# Redesigning a minibinder for a YCII-related domain-containing protein

The target is a YCII-related domain-containing protein.

Target sequence, possibly a single domain: MYIVSLTYHRPLEEVDNHHAEHIAWLKQYFQEGIFIASGRKNPRTGGVILVKSIERARLDSILAQDPFTAVAHYEVTEVALTSASAGFEALTSV

Starting binder sequence: SSSTDEALEELLEILEDLKNTNKPEELLKKAKKYAKKLKKIVKNSPLSPEMAKMLKLAVAVFEFYGPYIDEEEFRIAINTEFKKAKKLKKKRQ

Here is the predicted structure of the unmutated complex.
Amino acid sequence: MYIVSLTYHRPLEEVDNHHAEHIAWLKQYFQEGIFIASGRKNPRTGGVILVKSIERARLDSILAQDPFTAVAHYEVTEVALTSASAGFEALTSV
Amino acid sequence: SSSTDEALEELLEILEDLKNTNKPEELLKKAKKYAKKLKKIVKNSPLSPEMAKMLKLAVAVFEFYGPYIDEEEFRIAINTEFKKAKKLKKKRQ
Repeated sequence: MYIVSLTYHRPLEEVDNHHAEHIAWLKQYFQEGIFIASGRKNPRTGGVILVKSIERARLDSILAQDPFTAVAHYEVTEVALTSASAGFEALTSV
Repeated sequence: SSSTDEALEELLEILEDLKNTNKPEELLKKAKKYAKKLKKIVKNSPLSPEMAKMLKLAVAVFEFYGPYIDEEEFRIAINTEFKKAKKLKKKRQ
């Protein structure tokens, strides 16, 4: 799977102007079953998206569609989760 | 008034009602109800491209609230879309 970390480089007011469009983009890829989970960093300096193991070129194309490209930097980490608590076993097969 | 102006007034009323709804359970119930209402307007009304886009974004936000985004992210989106809708109304006057 991929861990995608977004870090905002613009003021939150500018980030928020793109928020509904970012949500629509998230919804699309959750519905396709590509995104596993997403959340906001605390403090609110960015976000995190957990993504299925797909071709890296496909991931890059999907991220390029994100309206937050105007206001954030993206860091991608590929990880194979090999252990998980009871109830979270599906995380080891993404 | 046009179908676009009628849809814009409806969107403004919906967003204001959501902004003033403080109980999370009530907010979620209203978001689901209003998503269905806005989808019907998009499907059945001749709208300007800008208005149609704004309604489709509102539907996406309302449908995503609960299972995928929390109340905080929902309120950020509806507050911002309310400001955009008011600006559009002023532009069209």

All structures and binding effects here are computed, and would take experiments to confirm.

## p.Tyr68Arg

Binder Tyr68 sits in a loop and rests against target Phe30. Replacing it with arginine is predicted to be damaging, so the starting design remains the parent, the best design so far. Arginine still reaches Phe30, but a flexible, charged chain may suit that ring less well than another aromatic does.

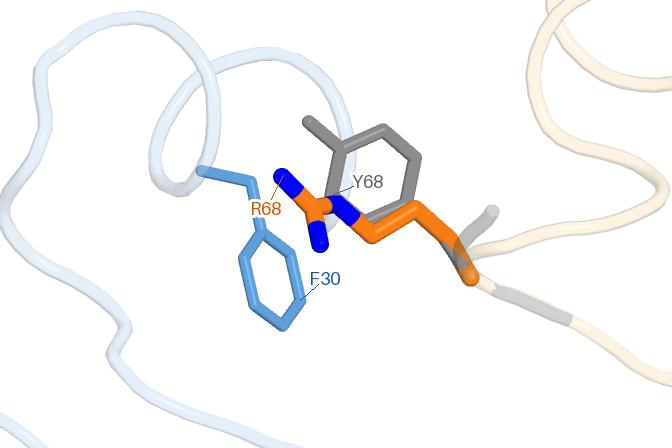
Binder p.Tyr68Arg beside target Phe30, with the old side chain gray, the new one orange and the target residue blue. Dashes in these pictures mark polar contacts in a single prediction; the discussion ignores those that don't recur across predictions.

## p.Leu57Met, p.Phe64Arg and p.Ala77Gly

In binder helix 3, Leu57 touches target Glu21, while Phe64 covers target Ile23, Leu26, Lys27 and Phe30. Ala77, in helix 4, grazes target His19 and Ile23. Together the replacements are computed to be strongly unfavorable, and the parent stays.

Met57 adds target Ala20, but Arg64 loses Leu26 and Phe30, and Gly77 only brushes His19. Binder Val61 also parts from target Ile23. A positive charge beside Lys27 or a helix-loosening glycine could be responsible.

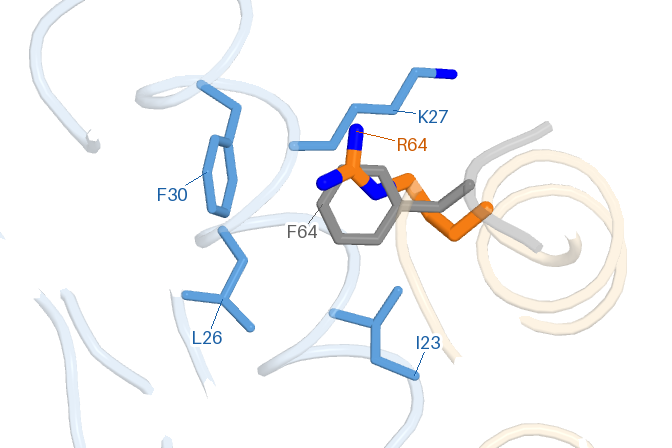
Binder p.Phe64Arg with target Ile23, Leu26, Lys27 and Phe30.

## p.Phe64Thr, p.Asp70Tyr and p.Ile76Phe

This variant changes binder Phe64 on that same patch, loop residue Asp70, which forms a salt bridge with target Arg40, and helix 4's Ile76, which touches target Asp16 and His19. It is predicted to be severely damaging and is dropped.

Thr64 keeps only target Ile23 and Lys27, Tyr70 finds no lasting partner, and Phe76 lies against target His19, Arg40 and Arg44. The lost charge pair is one plausible cost among several.

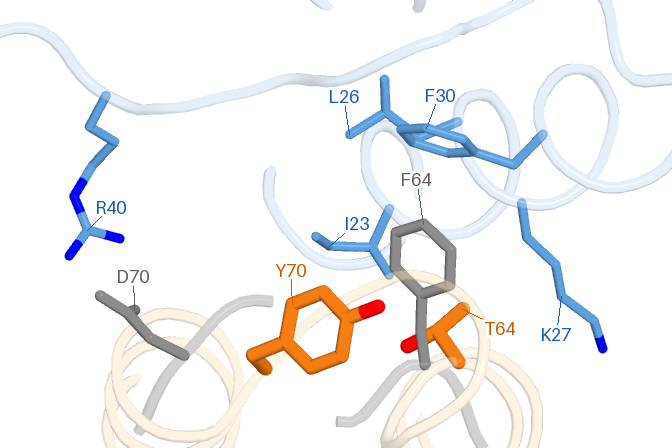
Binder p.Phe64Thr and p.Asp70Tyr with target Ile23, Leu26, Lys27, Phe30 and Arg40.

## p.Thr80Ser

Thr80, in binder helix 4, leans on target Asn17. Serine here is predicted to be advantageous, and this variant becomes the parent. Ser80 trades that contact for a hydrogen bond to the backbone of target Asp16. Shedding threonine's methyl group probably lets the hydroxyl turn toward the backbone.

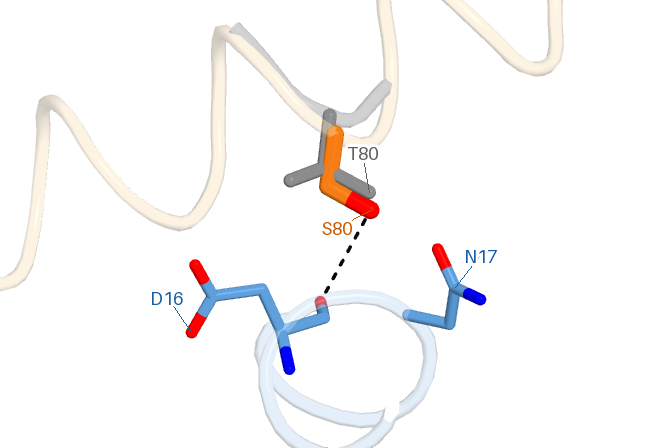
Binder p.Thr80Ser with target Asp16 and Asn17.

## p.Leu57Val

In the new parent, Leu57 touches target Ala20 and Glu21. Valine is predicted to be tolerated, with no clear gain, so leucine stays. Both contacts survive, suggesting that a shorter hydrophobic side chain can do the same job.

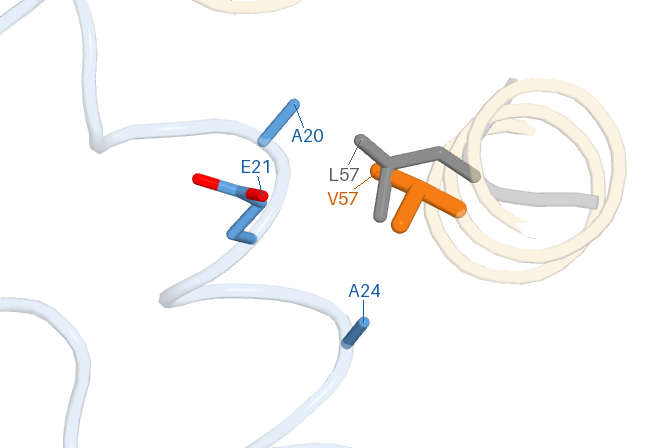
Binder p.Leu57Val with target Ala20, Glu21 and Ala24.

## p.Glu73Val

From binder helix 4, Glu73 hydrogen-bonds to target His19 and forms a salt bridge with target Arg40. The change to valine is computed to be highly unfavorable and is not kept. Val73 touches target Ile23 and Arg40 but can make neither polar interaction, and hydrophobic contact seems a poor substitute.

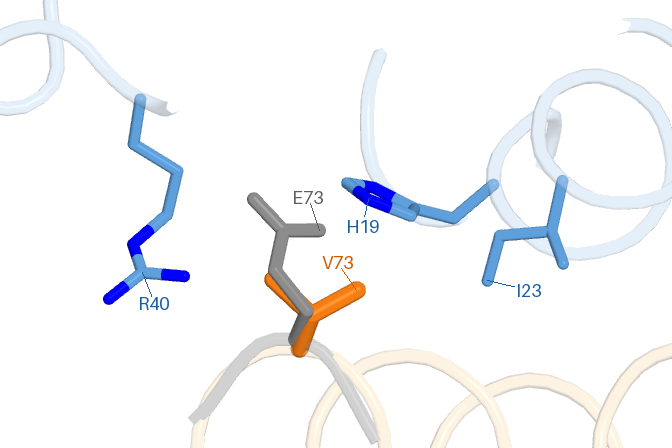
Binder p.Glu73Val with target His19, Ile23 and Arg40.

## p.Val61Leu and p.Ile69Leu

Binder Val61, in helix 3, sits against target Ala20 and Ile23, and the binder's loop residue Ile69 also meets Ile23. Leucine at both positions is predicted to be very damaging, leaving the parent unchanged.

Both leucines touch Ile23, but position 61 loses Ala20. The longer side chain may fit poorly there, although neither replacement is tested alone.

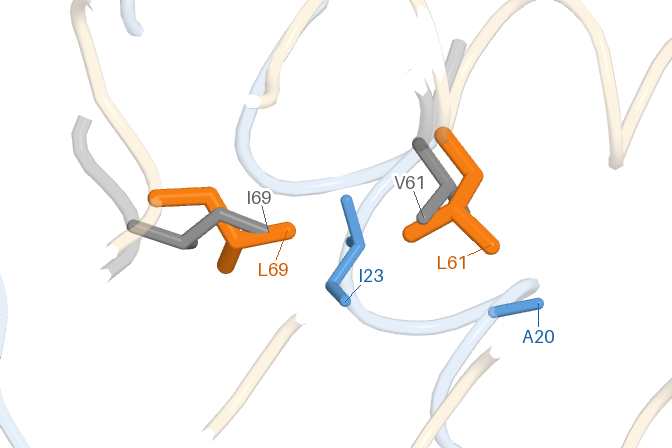
Binder p.Val61Leu and p.Ile69Leu with target Ala20 and Ile23.

## p.Leu57Met and p.Ala60Gln

Binder Leu57 contacts target Ala20 and Glu21, and one helical turn along, Ala60 faces target Ala24. This pair of replacements is computed to be strongly unfavorable and is discarded.

Met57 extends to Ala24, while Gln60 only skims target Ala24 and Lys27, and binder Val61 loses target Ile23. The added bulk may disturb the close fit between the helices.

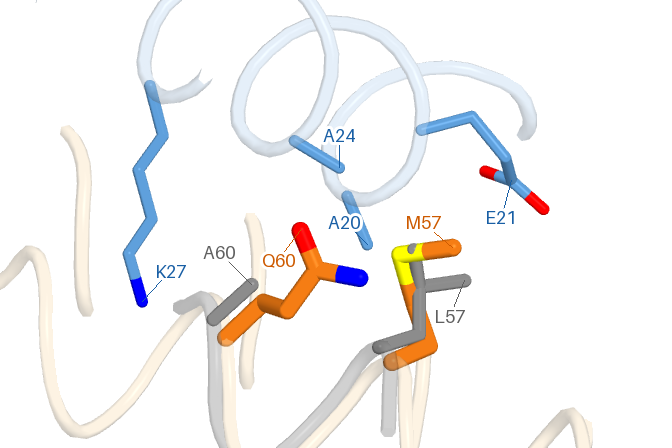
Binder p.Leu57Met and p.Ala60Gln with target Ala20, Glu21, Ala24 and Lys27.

## p.Asp70Ala

In the binder loop, Asp70 pairs with target Arg40. Alanine is predicted to be damaging, so aspartate is retained. Ala70 makes no consistent target contact, and as this is the only replacement, the missing salt bridge is the likely reason.

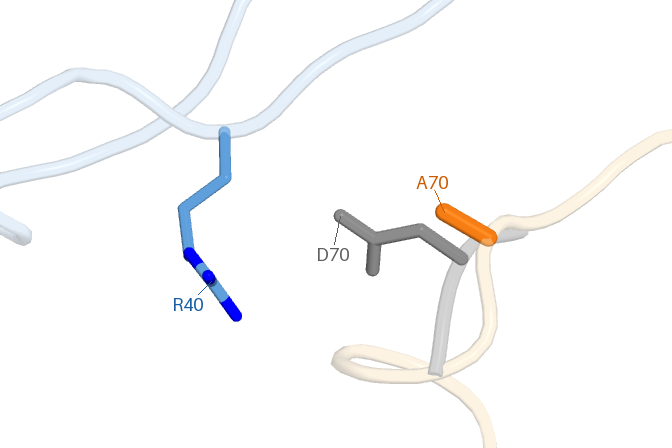
Binder p.Asp70Ala with target Arg40.

## p.Ala58Met, p.Ile69Leu and p.Glu73Asp

Binder Ala58, in helix 3, has no regular target partner. Ile69 touches target Ile23, and Glu73 engages target His19 and Arg40. The combination is computed to be favorable, and all three replacements enter the parent.

Met58 stays off the interface and Leu69 keeps Ile23. Asp73 preserves the hydrogen bond and salt bridge, though it no longer nestles against His19. A shorter acid might hold those partners with less loss of flexibility, but the contacts do not reveal which replacement helps.

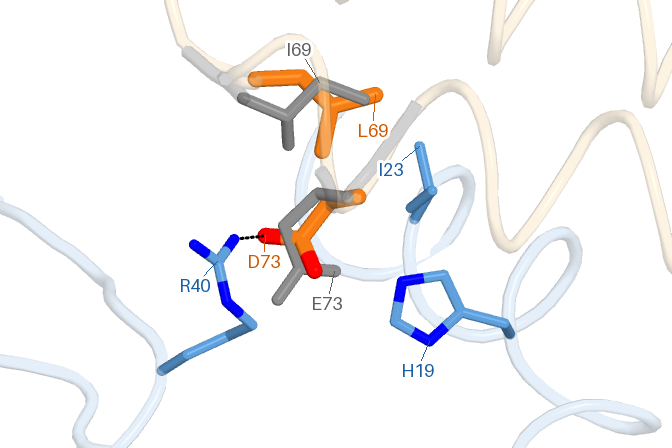
Binder p.Glu73Asp and p.Ile69Leu with target His19, Ile23 and Arg40.

## p.Lys37Ile and p.Phe64Ala

Lys37, in binder helix 2, makes no sustained target contact, whereas Phe64 spans target Ile23, Leu26, Lys27 and Phe30. This variant is predicted to be advantageous and takes over as parent.

Ile37 remains unengaged and Ala64 touches only Lys27, but binder Tyr68 gains target Lys27 and Gln31. Removing the phenyl ring may give the tyrosine room to settle, or Ile37 may help the binder's fold. Either way, the ring is dispensable here, so its loss alone may not explain the earlier arginine and threonine variants.

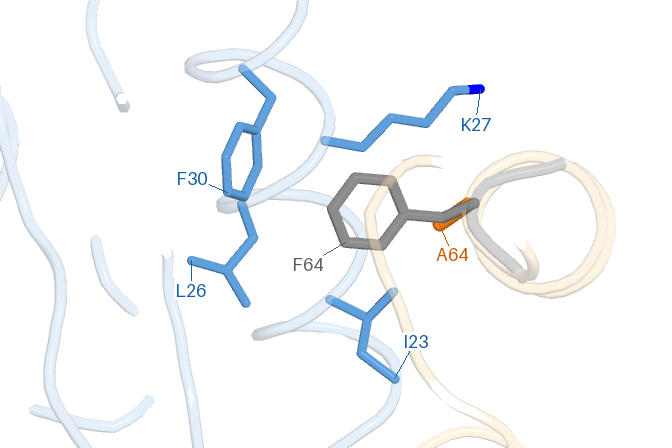
Binder p.Phe64Ala with target Ile23, Leu26, Lys27 and Phe30.

## p.Leu57Ile and p.Ile76Asp

Binder Leu57 lies against target Ala20 and Glu21, and Ile76 now touches target Asp16, His19 and Arg44. The two replacements are computed to be unfavorable, and neither is kept.

Ile57 holds the same partners. Asp76 forms salt bridges with target Arg40 and Arg44, but binder Asp70 loses its bridge to Arg40 and binder Asp73 its hydrogen bond to His19. The extra acid may compete with those already in place.

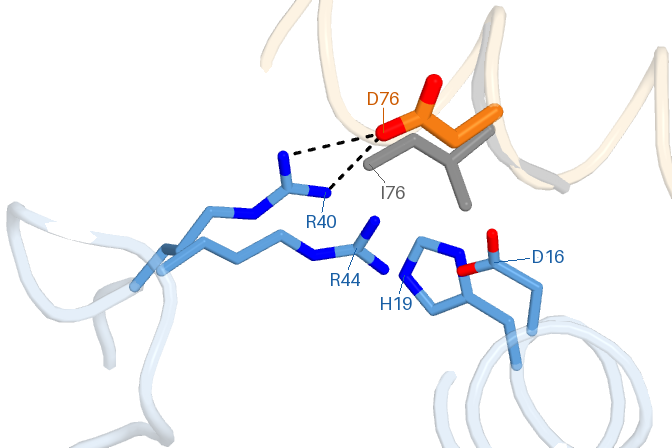
Binder p.Ile76Asp with target Asp16, His19, Arg40 and Arg44.

## p.Leu57Phe and p.Glu81Arg

Binder Leu57 and helix 4's Glu81 both touch target Ala20, with Leu57 also meeting target Glu21. Replacing both is predicted to be severely damaging, so the parent stands.

Phe57 shifts to target Glu21 and Ala24, and Arg81 forms a salt bridge with Glu21. Both leave Ala20, as does binder Ala77, and binder Asp73 loses its bond to target His19. The larger side chains may crowd the binder away from Ala20.

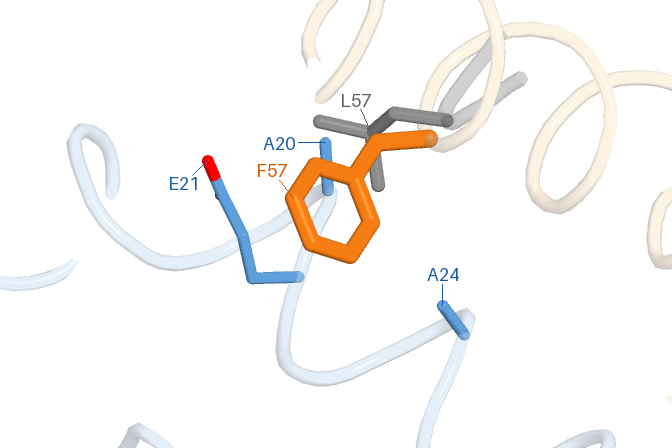
Binder p.Leu57Phe with target Ala20, Glu21 and Ala24.

## p.Tyr68Lys and p.Asp70Gln

In the binder loop, Tyr68 covers target Lys27, Phe30 and Gln31, while Asp70 pairs with target Arg40. The variant is computed to be highly unfavorable and is set aside. Neither new residue holds on to the target, which suggests that the loop has lost both its aromatic and its charged anchor.

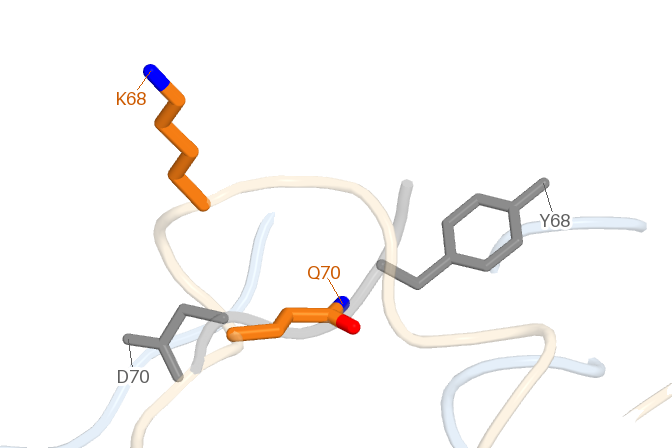
Binder p.Tyr68Lys and p.Asp70Gln, with the parent overlaid on the variant's pose.

## p.Glu72Tyr and p.Ile76Asn

On binder helix 4, Glu72 forms a salt bridge with target Arg40, and Ile76 contacts target Asp16, His19 and Arg44. These replacements are predicted to be roughly neutral, and the parent is retained.

Tyr72 touches Arg40 without the charge pairing. Asn76 hydrogen-bonds to Asp16 and His19, while binder Asp73 gives up its own bond to His19. Gains and losses appear to cancel.

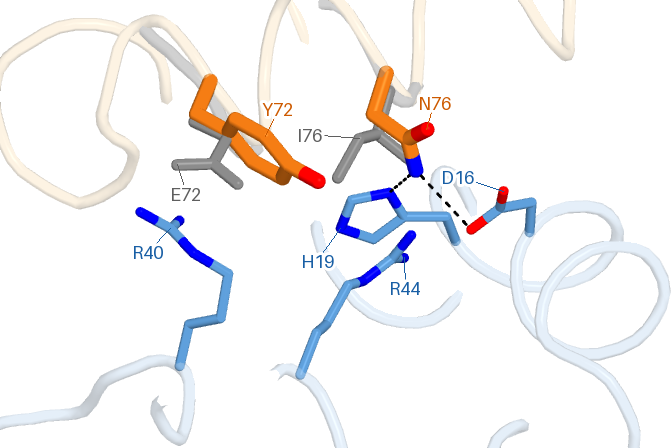
Binder p.Ile76Asn and p.Glu72Tyr with target Asp16, His19, Arg40 and Arg44.

## p.Ala60Glu

Binder Ala60 rests on target Ala24. Glutamate is predicted to be tolerated but no better, so it is not carried forward. Glu60 keeps Ala24 and adds a salt bridge to target Lys27, perhaps offset by the cost of restraining and desolvating a flexible acid.

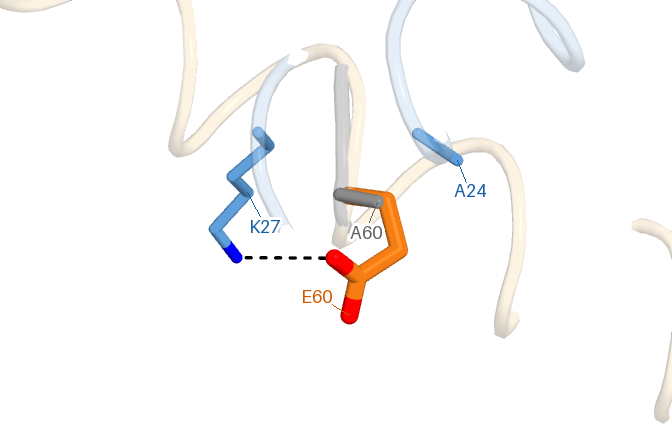
Binder p.Ala60Glu with target Ala24 and Lys27.

## The final design and what the target wants

The best design carries p.Lys37Ile, p.Ala58Met, p.Phe64Ala, p.Ile69Leu, p.Glu73Asp and p.Thr80Ser. It is computed to be far more favorable than the start, with a confidently modelled interface.

Final binder sequence: SSSTDEALEELLEILEDLKNTNKPEELLKKAKKYAKILKKIVKNSPLSPEMAKMLKLMVAVFEAYGPYLDEEDFRIAINSEFKKAKKLKKKRQ

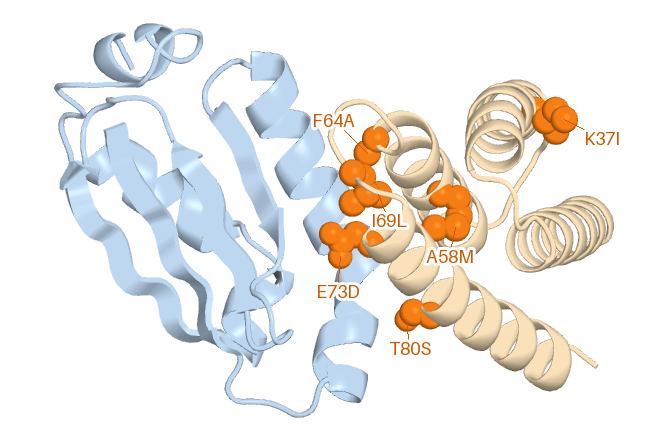
The final complex, with the target pale blue, the binder pale orange and side chains that differ from the start as orange spheres.

The predictions favor acids at binder positions 70 and 73 facing target Arg40, with Asp73 also bonding to target His19. They prefer tyrosine at 68 against target Phe30, and serine at 80 beside the backbone of target Asp16.

Along target Ala20, Ile23, Ala24 and Lys27, modest hydrophobic side chains fare well: leucine or valine at binder position 57, valine at 61 and, alongside their companion replacements, alanine at 64 and leucine at 69. Binder position 60 accepts alanine or glutamate, and Glu72 and Ile76 can jointly give way to tyrosine and asparagine.

The predictions argue against a positive charge at binder position 68 or removing the acid at 70 or 73. Combined variants also caution, less directly, against extra bulk near target Ala20 and another acid at binder position 76. A new salt bridge brings no predicted gain in variants that also disturb the existing polar contacts.